The target is a bacterial cation transporter, or possibly one domain of it. The site in question spans a helix, several strands and their adjoining loops, where acidic and basic side chains surround exposed hydrophobic patches.

Target sequence: MGKNIKEIKFQAEGITCTACAIDMENILLDKKGVLDVSVSYMEGLINICYAPDEIDRRDIIYNLRKLGLKIKPLSG

The binder is an antibody Fv, with its heavy chain (HC) and light chain (LC) each numbered sequentially. Residues without a chain label belong to the target.

Starting design: VH: QVQLQQSGAELVRPGASVTLSCKASGYTSTIYNIHWVKQTPVHGLEWIGTIQLKYGLAAYNQKFKGKAILTAGKSSSTAYMELRSLTSEDSAVYYCTGRYNDPFYWGQGTLVTVSA VL: DVVMTQTPLSLPVSLGDQASISCRSSQSDPLELLFAQYHWYLQKPGQSPNLLIYKVSNRASGVPDRFSGSGSGTDFTLKISRVEAEDLGVYFCSQYLSYPFTFGGGTKLEIK

Computed backbone of the complex, before any changes:
């Protein structure tokens, strides 16, 4: 019953300012199935909560790379 | 400035259902997700679930799956929560809270009283 | 579920005192702890919760300088350097590290 949510974490390069991080969060939040996003400018960390029935891990990675980020999965 | 405006207090009988609303208003920025939170003296603040307004996509705390049903209005500015098969344990203040950039904004709360 | 344990449950103070409220997370995964998704809220009597501090130490817009947040790992602290009457109410911490999102049980700040 509560298992339609997954979390995935990344280390990222290419986040250049706090406003850029906020813009990235908003772009990702606009994707169907992306339920929560945290992009940290200072640490270069990204956490994404998503509905795996609506968006999969490959789609998440694709969208992050499309934002110009170099990413490395930290979990999963 | 973003505001979340919740519907008024409800007095309802056991076994009935009630639908609460939460309307986002303010400037041109979009609220992407609305979370619902239950507050009682016994359990404090409990997260019920979230809805992605643009797509009407809901995700739930397992505790509330089947009790709460989250939906979105056509304009993607209003979230709804239906509480089903009401019992006295559902008497609470229910909040919506929404993200605009980093800070969360909270609605004023809706008191639901379930009484025979 | 991640349990957020607040201490104390009640904190009687005189106006002008310093106040300190602690929150401990039951999260044990070192990776999760890097993300610091811990927040503080104040609920004044008859009002909804209002965000004070997000991501451990960042003051929300309009929050006075007398409020500060600190901590790392599982232990987090909210401090009020000089309590004013408008600061009275119930303080909650929260975690947004994993579903379900959870809240501490609250700390009531009240006049001695």
């Amino acid at each position: 019953m509560g298992k339609n949510i997954k979390e995935i974490k990344f280390q990222a390069e290419g986040i250049t300012c706090t406003a850029c991080a906020i813009d990235m969060e908003n772009i990702l939040l606009d994707k169907k199935g992306v339920l929560d996003v945290s992009v940290s400018y200072m640490e270069g960390l990204i956490n994404i909560c998503y509905a795996p029935d609506e968006i999969d891990r490959r789609d998440i990675i694709y969208n992050l790379r499309k934002l110009g980020l170099k990413i490395k999965p930290l979990s999963g | 400035q973003v505001q979340l405006q919740q519907s008024g207090a409800e007095l309802v009988r056991p076994g009935a259902s009630v639908t609460l609303s939460c309307k986002a208003s303010g400037y041109t920025s979009t609220i992407y997700n609305i979370h619902w939170v239950k507050q009682t003296p016994v359990h404090g603040l409990e997260w019920i679930g979230t809805i992605q307004l643009k797509y009407g996509l809901a995700a739930y705390n397992q505790k509330f799956k089947g009790k709460a049903i989250l939906t979105a209005g056509k304009s993607s500015s209003t979230a709804y929560m239906e509480l089903r098969s009401l019992t006295s344990e559902d008497s609470a203040v229910y909040y919506c809270t929404g993200r605009y950039n980093d800070p969360f904004y909270w609605g004023q709360g809706t008191l639901v009283t379930v009484s025979a | 579920d991640v349990v957020m344990t607040q201490t104390p449950l009640s904190l009687p103070v005189s106006l002008g005192d310093q106040a300190s409220i602690s929150c401990r997370s039951s999260q044990s995964d070192p990776l999760e702890l890097l993300f610091a998704q811990y927040h503080w809220y104040l609920q004044k009597p008859g009002q909804s919760p209002n965000l004070l501090i997000y991501k451990v130490s960042n003051r929300a817009s309009g929050v006075p300088d007398r409020f500060s947040g600190s901590g790392s790992g599982t232990d987090f602290t909210l401090k009020i350097s000089r309590v004013e009457a408008e600061d009275l109410g119930v303080y909650f911490c929260s975690q947004y590290l994993s579903y379900p999102f959870t809240f501490g049980g609250g700390t009531k700040l009240e006049i001695k």

All structures and binding changes described here are computed, and none is measured. Each round mutates the baseline, the best design so far, and is compared with it.

Round 1 tests HC Leu57→Phe in CDR-H2, where the leucine rests against Glu54. Were the binder to take on this mutation, the predicted result would be a loss of binding, so the baseline stands. The phenylalanine reaches Leu35 and Ala51 as well as Glu54, but HC Gln52 loses its hydrogen bond to the Leu29 backbone and LC Tyr99 leaves Cys49. The larger ring may gain its contacts by displacing others.

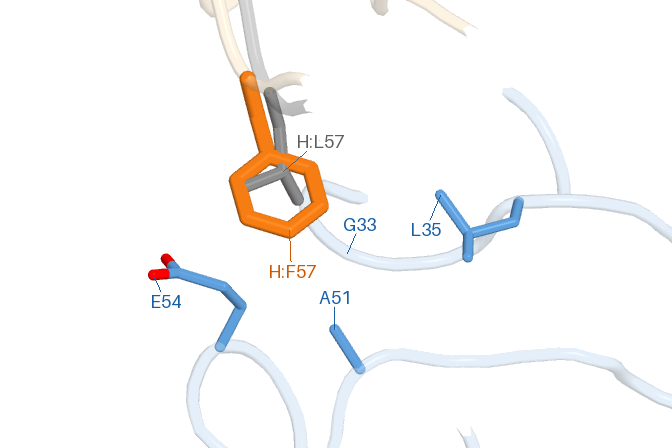
HC Leu57→Phe near Leu35, Ala51 and Glu54, with the old side chain in gray, the new one in orange and target residues in blue. Only one of the repeated predictions is pictured each time, with dashes for its possible hydrogen bonds; only those that persist from model to model count as bonds in the text.

Round 2 tests HC Tyr55→Leu, also in CDR-H2. The tyrosine hydrogen-bonds to the Asp30 backbone and lies against Lys31 and Lys32. Grafting leucine onto the baseline greatly loosens its predicted grip, and the mutation is dropped. The variant cannot be placed reliably on the target, so its contacts are unknown. Leucine has neither a hydrogen-bonding group nor a flat face for the lysine chains, and either lack could matter.

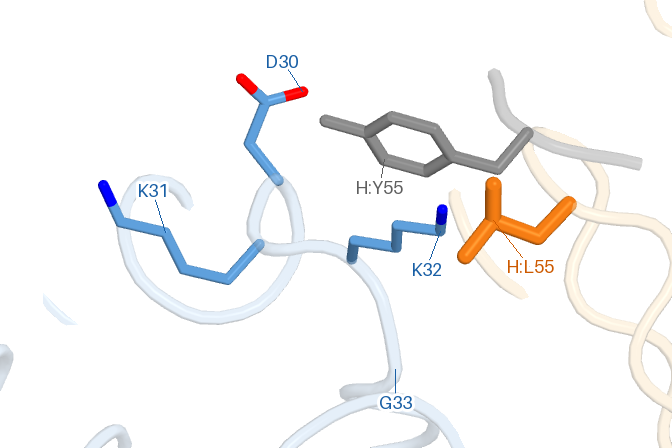
HC Tyr55→Leu beside Asp30, Lys31 and Lys32.

Round 3 combines HC Arg99→Gly in CDR-H3 with LC Lys55→Trp in CDR-L2. The arginine forms salt bridges with Glu25 and Asp36, touches Leu29 and hydrogen-bonds to the Val37 backbone, while the lysine only grazes Glu25, Ser38 and Val39. The variant is predicted to bind far worse and is not kept. Again no dependable binding pose emerges. Removing positive charge beside an acidic patch is a plausible cause, but the arginine's share cannot be separated from that of the bulky tryptophan.

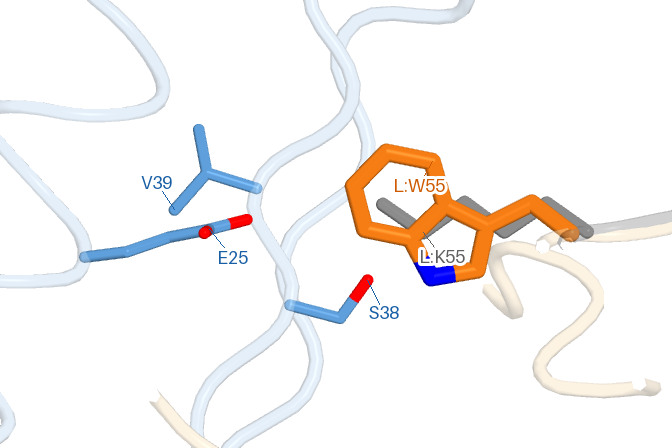
LC Lys55→Trp near Glu25, Ser38 and Val39, with the variant laid onto the earlier design's pose.

Round 4 pairs HC Tyr32→Lys in CDR-H1 with LC Tyr96→His in CDR-L3. The HC tyrosine lies along the helix at Asn26, Leu29 and Asp30, and the LC tyrosine brushes Asp36. The prediction is a better binder, and both mutations enter the baseline. The lysine stays against Leu29 and forms a salt bridge with Asp30, which HC Lys54 gives up. The histidine remains marginal, and HC Tyr60 picks up Gly2. Lysine's hydrocarbon stem and charged tip seem suited to this stretch of helix, although neither mutation is tested alone.

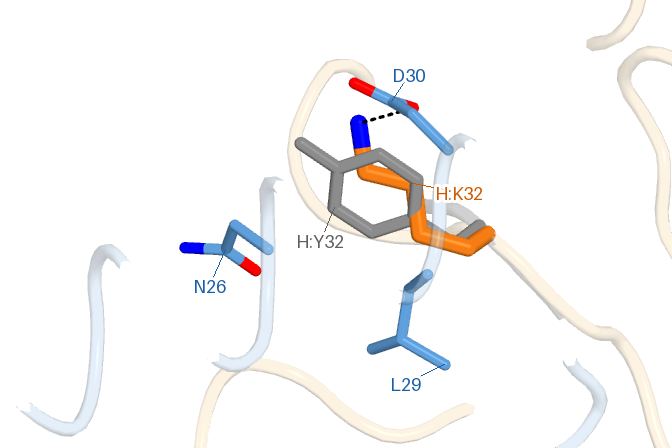
HC Tyr32→Lys beside Asn26, Leu29 and Asp30.

Round 5 combines HC Tyr55→Arg with LC Phe101→Leu in CDR-L3. The tyrosine engages the Asp30 backbone, Lys31 and Lys32, while the phenylalanine just reaches Asp36. With these mutations, the expected result would be a large loss of binding, and neither is retained. The arginine reproduces the tyrosine's contacts, and the leucine makes no lasting ones. The Asp30 salt bridge passes from HC Lys32 back to HC Lys54, and LC Gln37 loses its hydrogen bond to Ser38. A positive charge beside the target's lysines may be costly, though the LC mutation could also contribute.

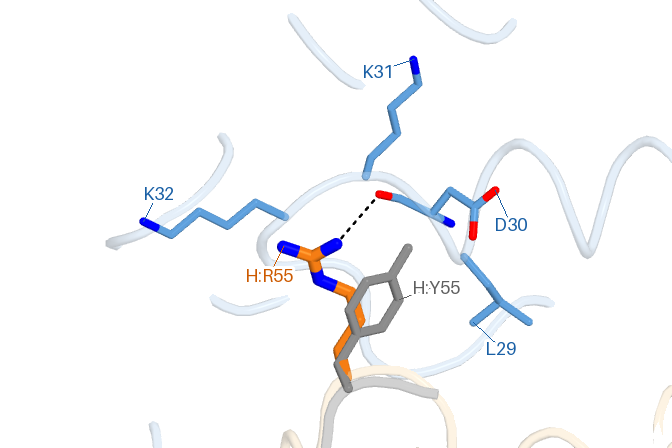
HC Tyr55→Arg near Asp30, Lys31 and Lys32, with the old binder laid onto the new pose.

Round 6 tests HC Gln52→Asp in CDR-H2. The glutamine hydrogen-bonds to the backbone of Leu29, Lys31, Gly33 and Val34, where the helix ends in a loop. The mutation loosens the modelled grip and is set aside. Aspartate only skims Val34 and Leu35, and neighboring CDR-H2 contacts with Lys31 and Lys3 lapse. Being shorter and unable to donate hydrogen bonds, it probably cannot satisfy the loop's backbone carbonyls.

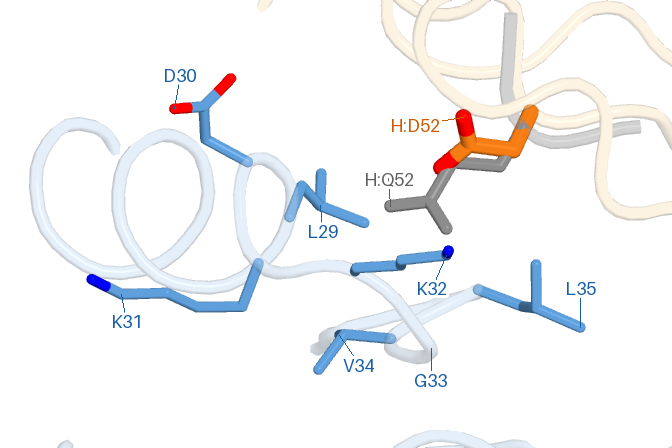
HC Gln52→Asp beside the stretch from Leu29 to Leu35.

Round 7 tests LC Phe35→Pro in CDR-L1, where the ring covers Lys9, Leu45, Ile46 and Asn47 on the target's strands. Binding is expected to be worse, and the baseline is unchanged. Proline gives up that patch for a faint contact with Glu43, and a new salt bridge between LC Lys55 and Glu25 does not compensate. Lost hydrophobic burial is the probable cause, perhaps along with an altered loop shape.

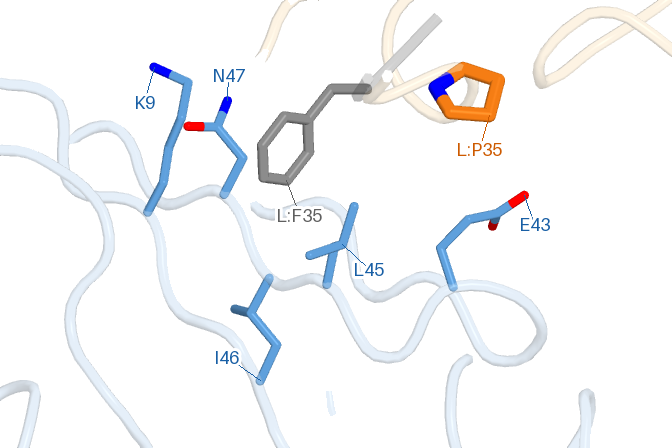
LC Phe35→Pro near Lys9, Glu43, Leu45, Ile46 and Asn47.

Round 8 pairs HC Tyr55→Arg with HC Arg99→Lys. The tyrosine holds the Asp30 to Lys32 segment, and in this baseline HC Arg99 binds Asp36 and the Val37 backbone. The prediction is a far worse binder, so both are discarded. The new arginine keeps the Asp30 hydrogen bond and the Lys32 contact but loses Lys31. The lysine abandons Asp36 and Val37 and scarcely reaches Glu25. This suggests that charge alone cannot replace arginine's branched hydrogen-bonding group, though the cost cannot be divided between the mutations.

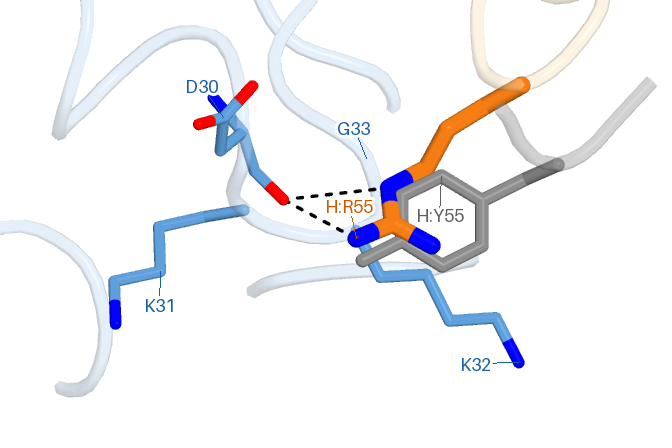
HC Tyr55→Arg beside Asp30, Lys31, Lys32 and Gly33.

Round 9 tests LC Phe35→Trp, again replacing the ring over Lys9, Leu45, Ile46 and Asn47. Were the binder to adopt it, the computed result would be weaker binding, and it is not kept. Tryptophan retains Lys9 and Leu45 but misses Ile46 and Asn47, and nearby LC Leu31 comes away from Lys9. The patch appears to require a particular shape as well as hydrophobicity.

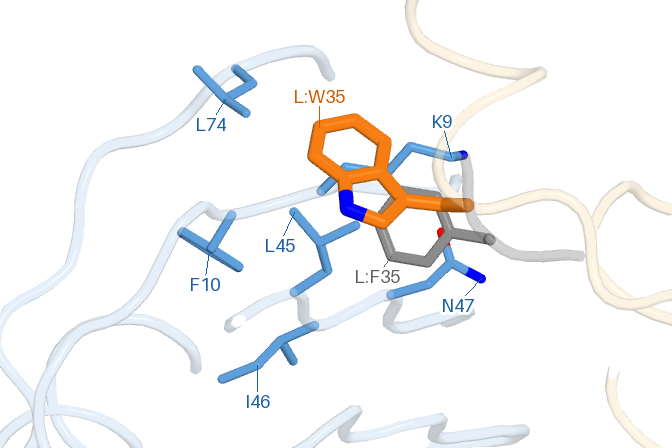
LC Phe35→Trp near Lys9, Leu45, Ile46, Asn47 and Leu74.

Round 10 combines HC Leu57→Phe with LC Leu31→Asp in CDR-L1. The HC leucine now touches Lys3 and Glu54, and the LC leucine touches Lys9 and Leu74. Grafting the pair onto the baseline sharply weakens its predicted hold, and neither is carried forward. The phenylalanine spreads over Gly33, Leu35, Ala51 and Glu54, while the aspartate makes only slight contact with Ser75 and no salt bridge with Lys9. The loss exceeds that for HC Leu57→Phe alone, which hints at a cost for uncovering Leu74, although the baselines differ.

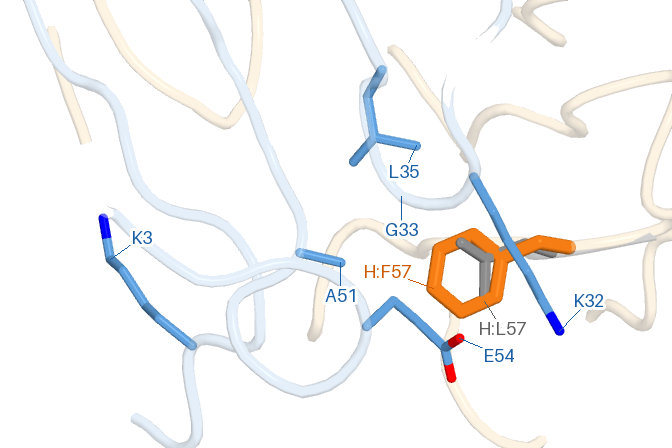
HC Leu57→Phe near Lys3, Gly33, Leu35, Ala51 and Glu54.

Round 11 tests LC Phe35→Lys at the same patch of Lys9, Leu45, Ile46 and Asn47. The prediction is weaker binding, and the phenylalanine stays. The lysine finds no stable partner, and LC Leu31 again loses Lys9. Repulsion from Lys9 may contribute, but proline, tryptophan and lysine all leave part or all of the patch uncovered, which is the simplest shared explanation.

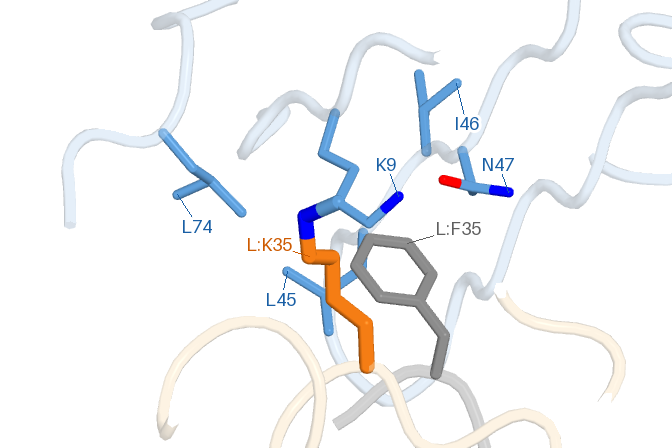
LC Phe35→Lys near Lys9, Leu45, Ile46 and Asn47.

Round 12 tests LC Gln37→Leu in CDR-L1, where the glutamine hydrogen-bonds to Ser38. The prediction is essentially no change in binding, and the baseline keeps glutamine. Leucine nestles against Ser38 and Asn47, while small contacts shift elsewhere. The added nonpolar contact may roughly offset the lost hydrogen bond.

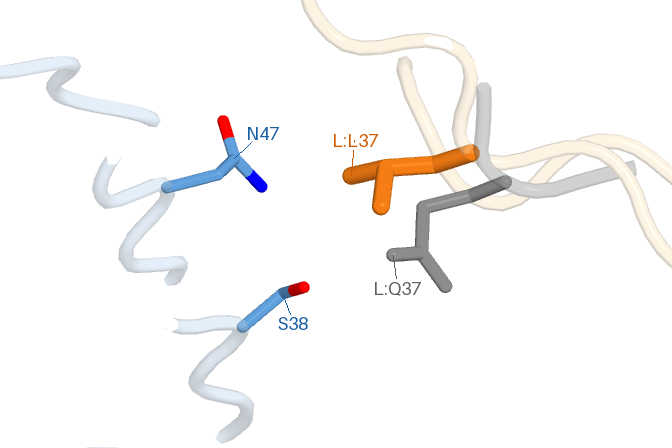
LC Gln37→Leu beside Ser38 and Asn47.

Round 13 tests LC Pro100→Arg in CDR-L3, where the proline has no persistent contact with the target. Were the binder to take on this mutation, the predicted result would be an improvement in binding, and it joins the baseline. The arginine forms a salt bridge with Glu7, and LC Ser98 gains hydrogen bonds to Glu7 and Asn47. The benefit probably comes from giving a positive partner to Glu7, which in the starting design sits near the like charge of LC Glu32. Removing proline may also let the loop adjust.

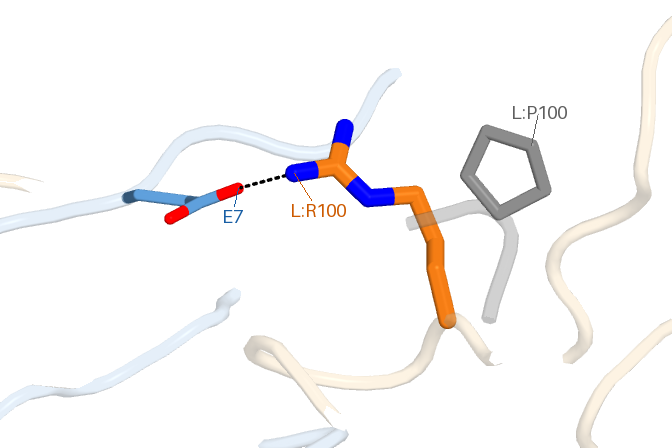
LC Pro100→Arg beside Glu7, with the old binder laid onto the new pose.

Round 14 pairs HC Asn101→Ile with HC Asp102→Tyr in CDR-H3. The asparagine touches Ile22, and the aspartate lies near the like-charged Glu25. Together the mutations loosen the computed grip, and both are dropped. Isoleucine keeps the Ile22 contact, the tyrosine makes no steady contact, and LC Leu34 loses Leu45. Removing an apparent repulsion might be expected to help, and the contacts do not clearly explain the result.

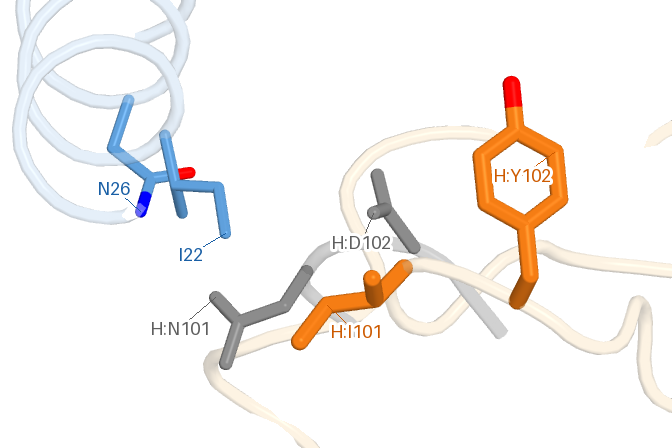
HC Asn101→Ile and HC Asp102→Tyr near Ile22 and Asn26.

Round 15 tests LC Ser98→Gly in CDR-L3, where the serine hydrogen-bonds to Glu7 and Asn47. Binding is expected to be better, and the variant becomes the baseline. Glycine sits only lightly against Glu7, Asp36, Asn47 and Cys49. Elsewhere, HC Asn33 gains a hydrogen bond to Asp36, HC Lys32 reaches Asn26, and HC Gln52 trades its Val34 hydrogen bond for contact with Leu35. The local contacts do not explain the gain, but a smaller, more flexible residue may let the whole Fv settle better.

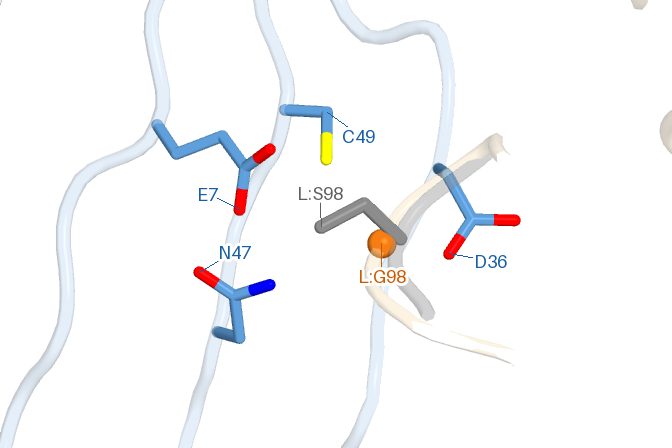
LC Ser98→Gly near Glu7, Asp36, Asn47 and Cys49.

The best design overall carries HC Tyr32→Lys, LC Tyr96→His, LC Ser98→Gly and LC Pro100→Arg. It is predicted to bind far better than the starting design, with a confidently modelled interface.

Final design: VH: QVQLQQSGAELVRPGASVTLSCKASGYTSTIKNIHWVKQTPVHGLEWIGTIQLKYGLAAYNQKFKGKAILTAGKSSSTAYMELRSLTSEDSAVYYCTGRYNDPFYWGQGTLVTVSA VL: DVVMTQTPLSLPVSLGDQASISCRSSQSDPLELLFAQYHWYLQKPGQSPNLLIYKVSNRASGVPDRFSGSGSGTDFTLKISRVEAEDLGVYFCSQHLGYRFTFGGGTKLEIK

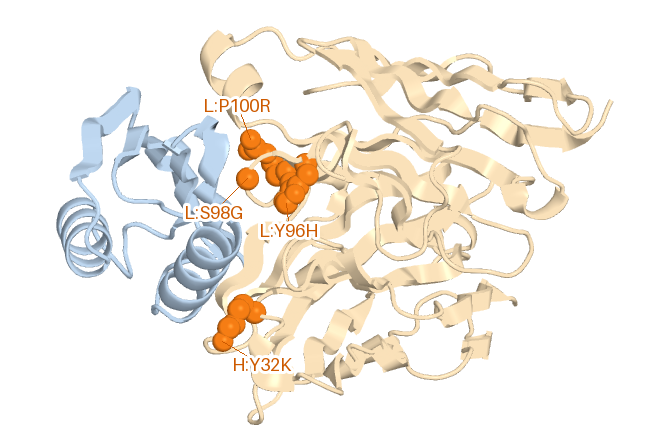
The whole final complex, with the target in pale blue, the binder in pale orange and the side chains that differ from the start as orange spheres.

The predictions favor a binder that meets this target's acidic residues with long, positive side chains. The clearest case is LC Arg100 at Glu7. HC Lys32 at Asp30 and HC Arg99 near Glu25, Asp36 and the Val37 backbone fit the same pattern, though both were changed only alongside other mutations. The loop after the helix favors a hydrogen-bond donor such as HC Gln52 and a neutral aromatic such as HC Tyr55 against Lys31 and Lys32.

The hydrophobic patches favor a close fit over size: phenylalanine at LC 35 over Leu45 and Ile46, leucine at HC 57 near Leu35 and Ala51, and probably leucine at LC 31 against Leu74. Glycine is preferred to serine at LC 98, while LC 37 accepts glutamine or leucine. The predictions argue against larger rings at HC 57 or LC 35, aspartate at HC 52, and replacing the aromatics at HC 55 or LC 35 with nonaromatic residues. They also caution against judging a mutation by its own contacts, since the rest of the interface can shift in response.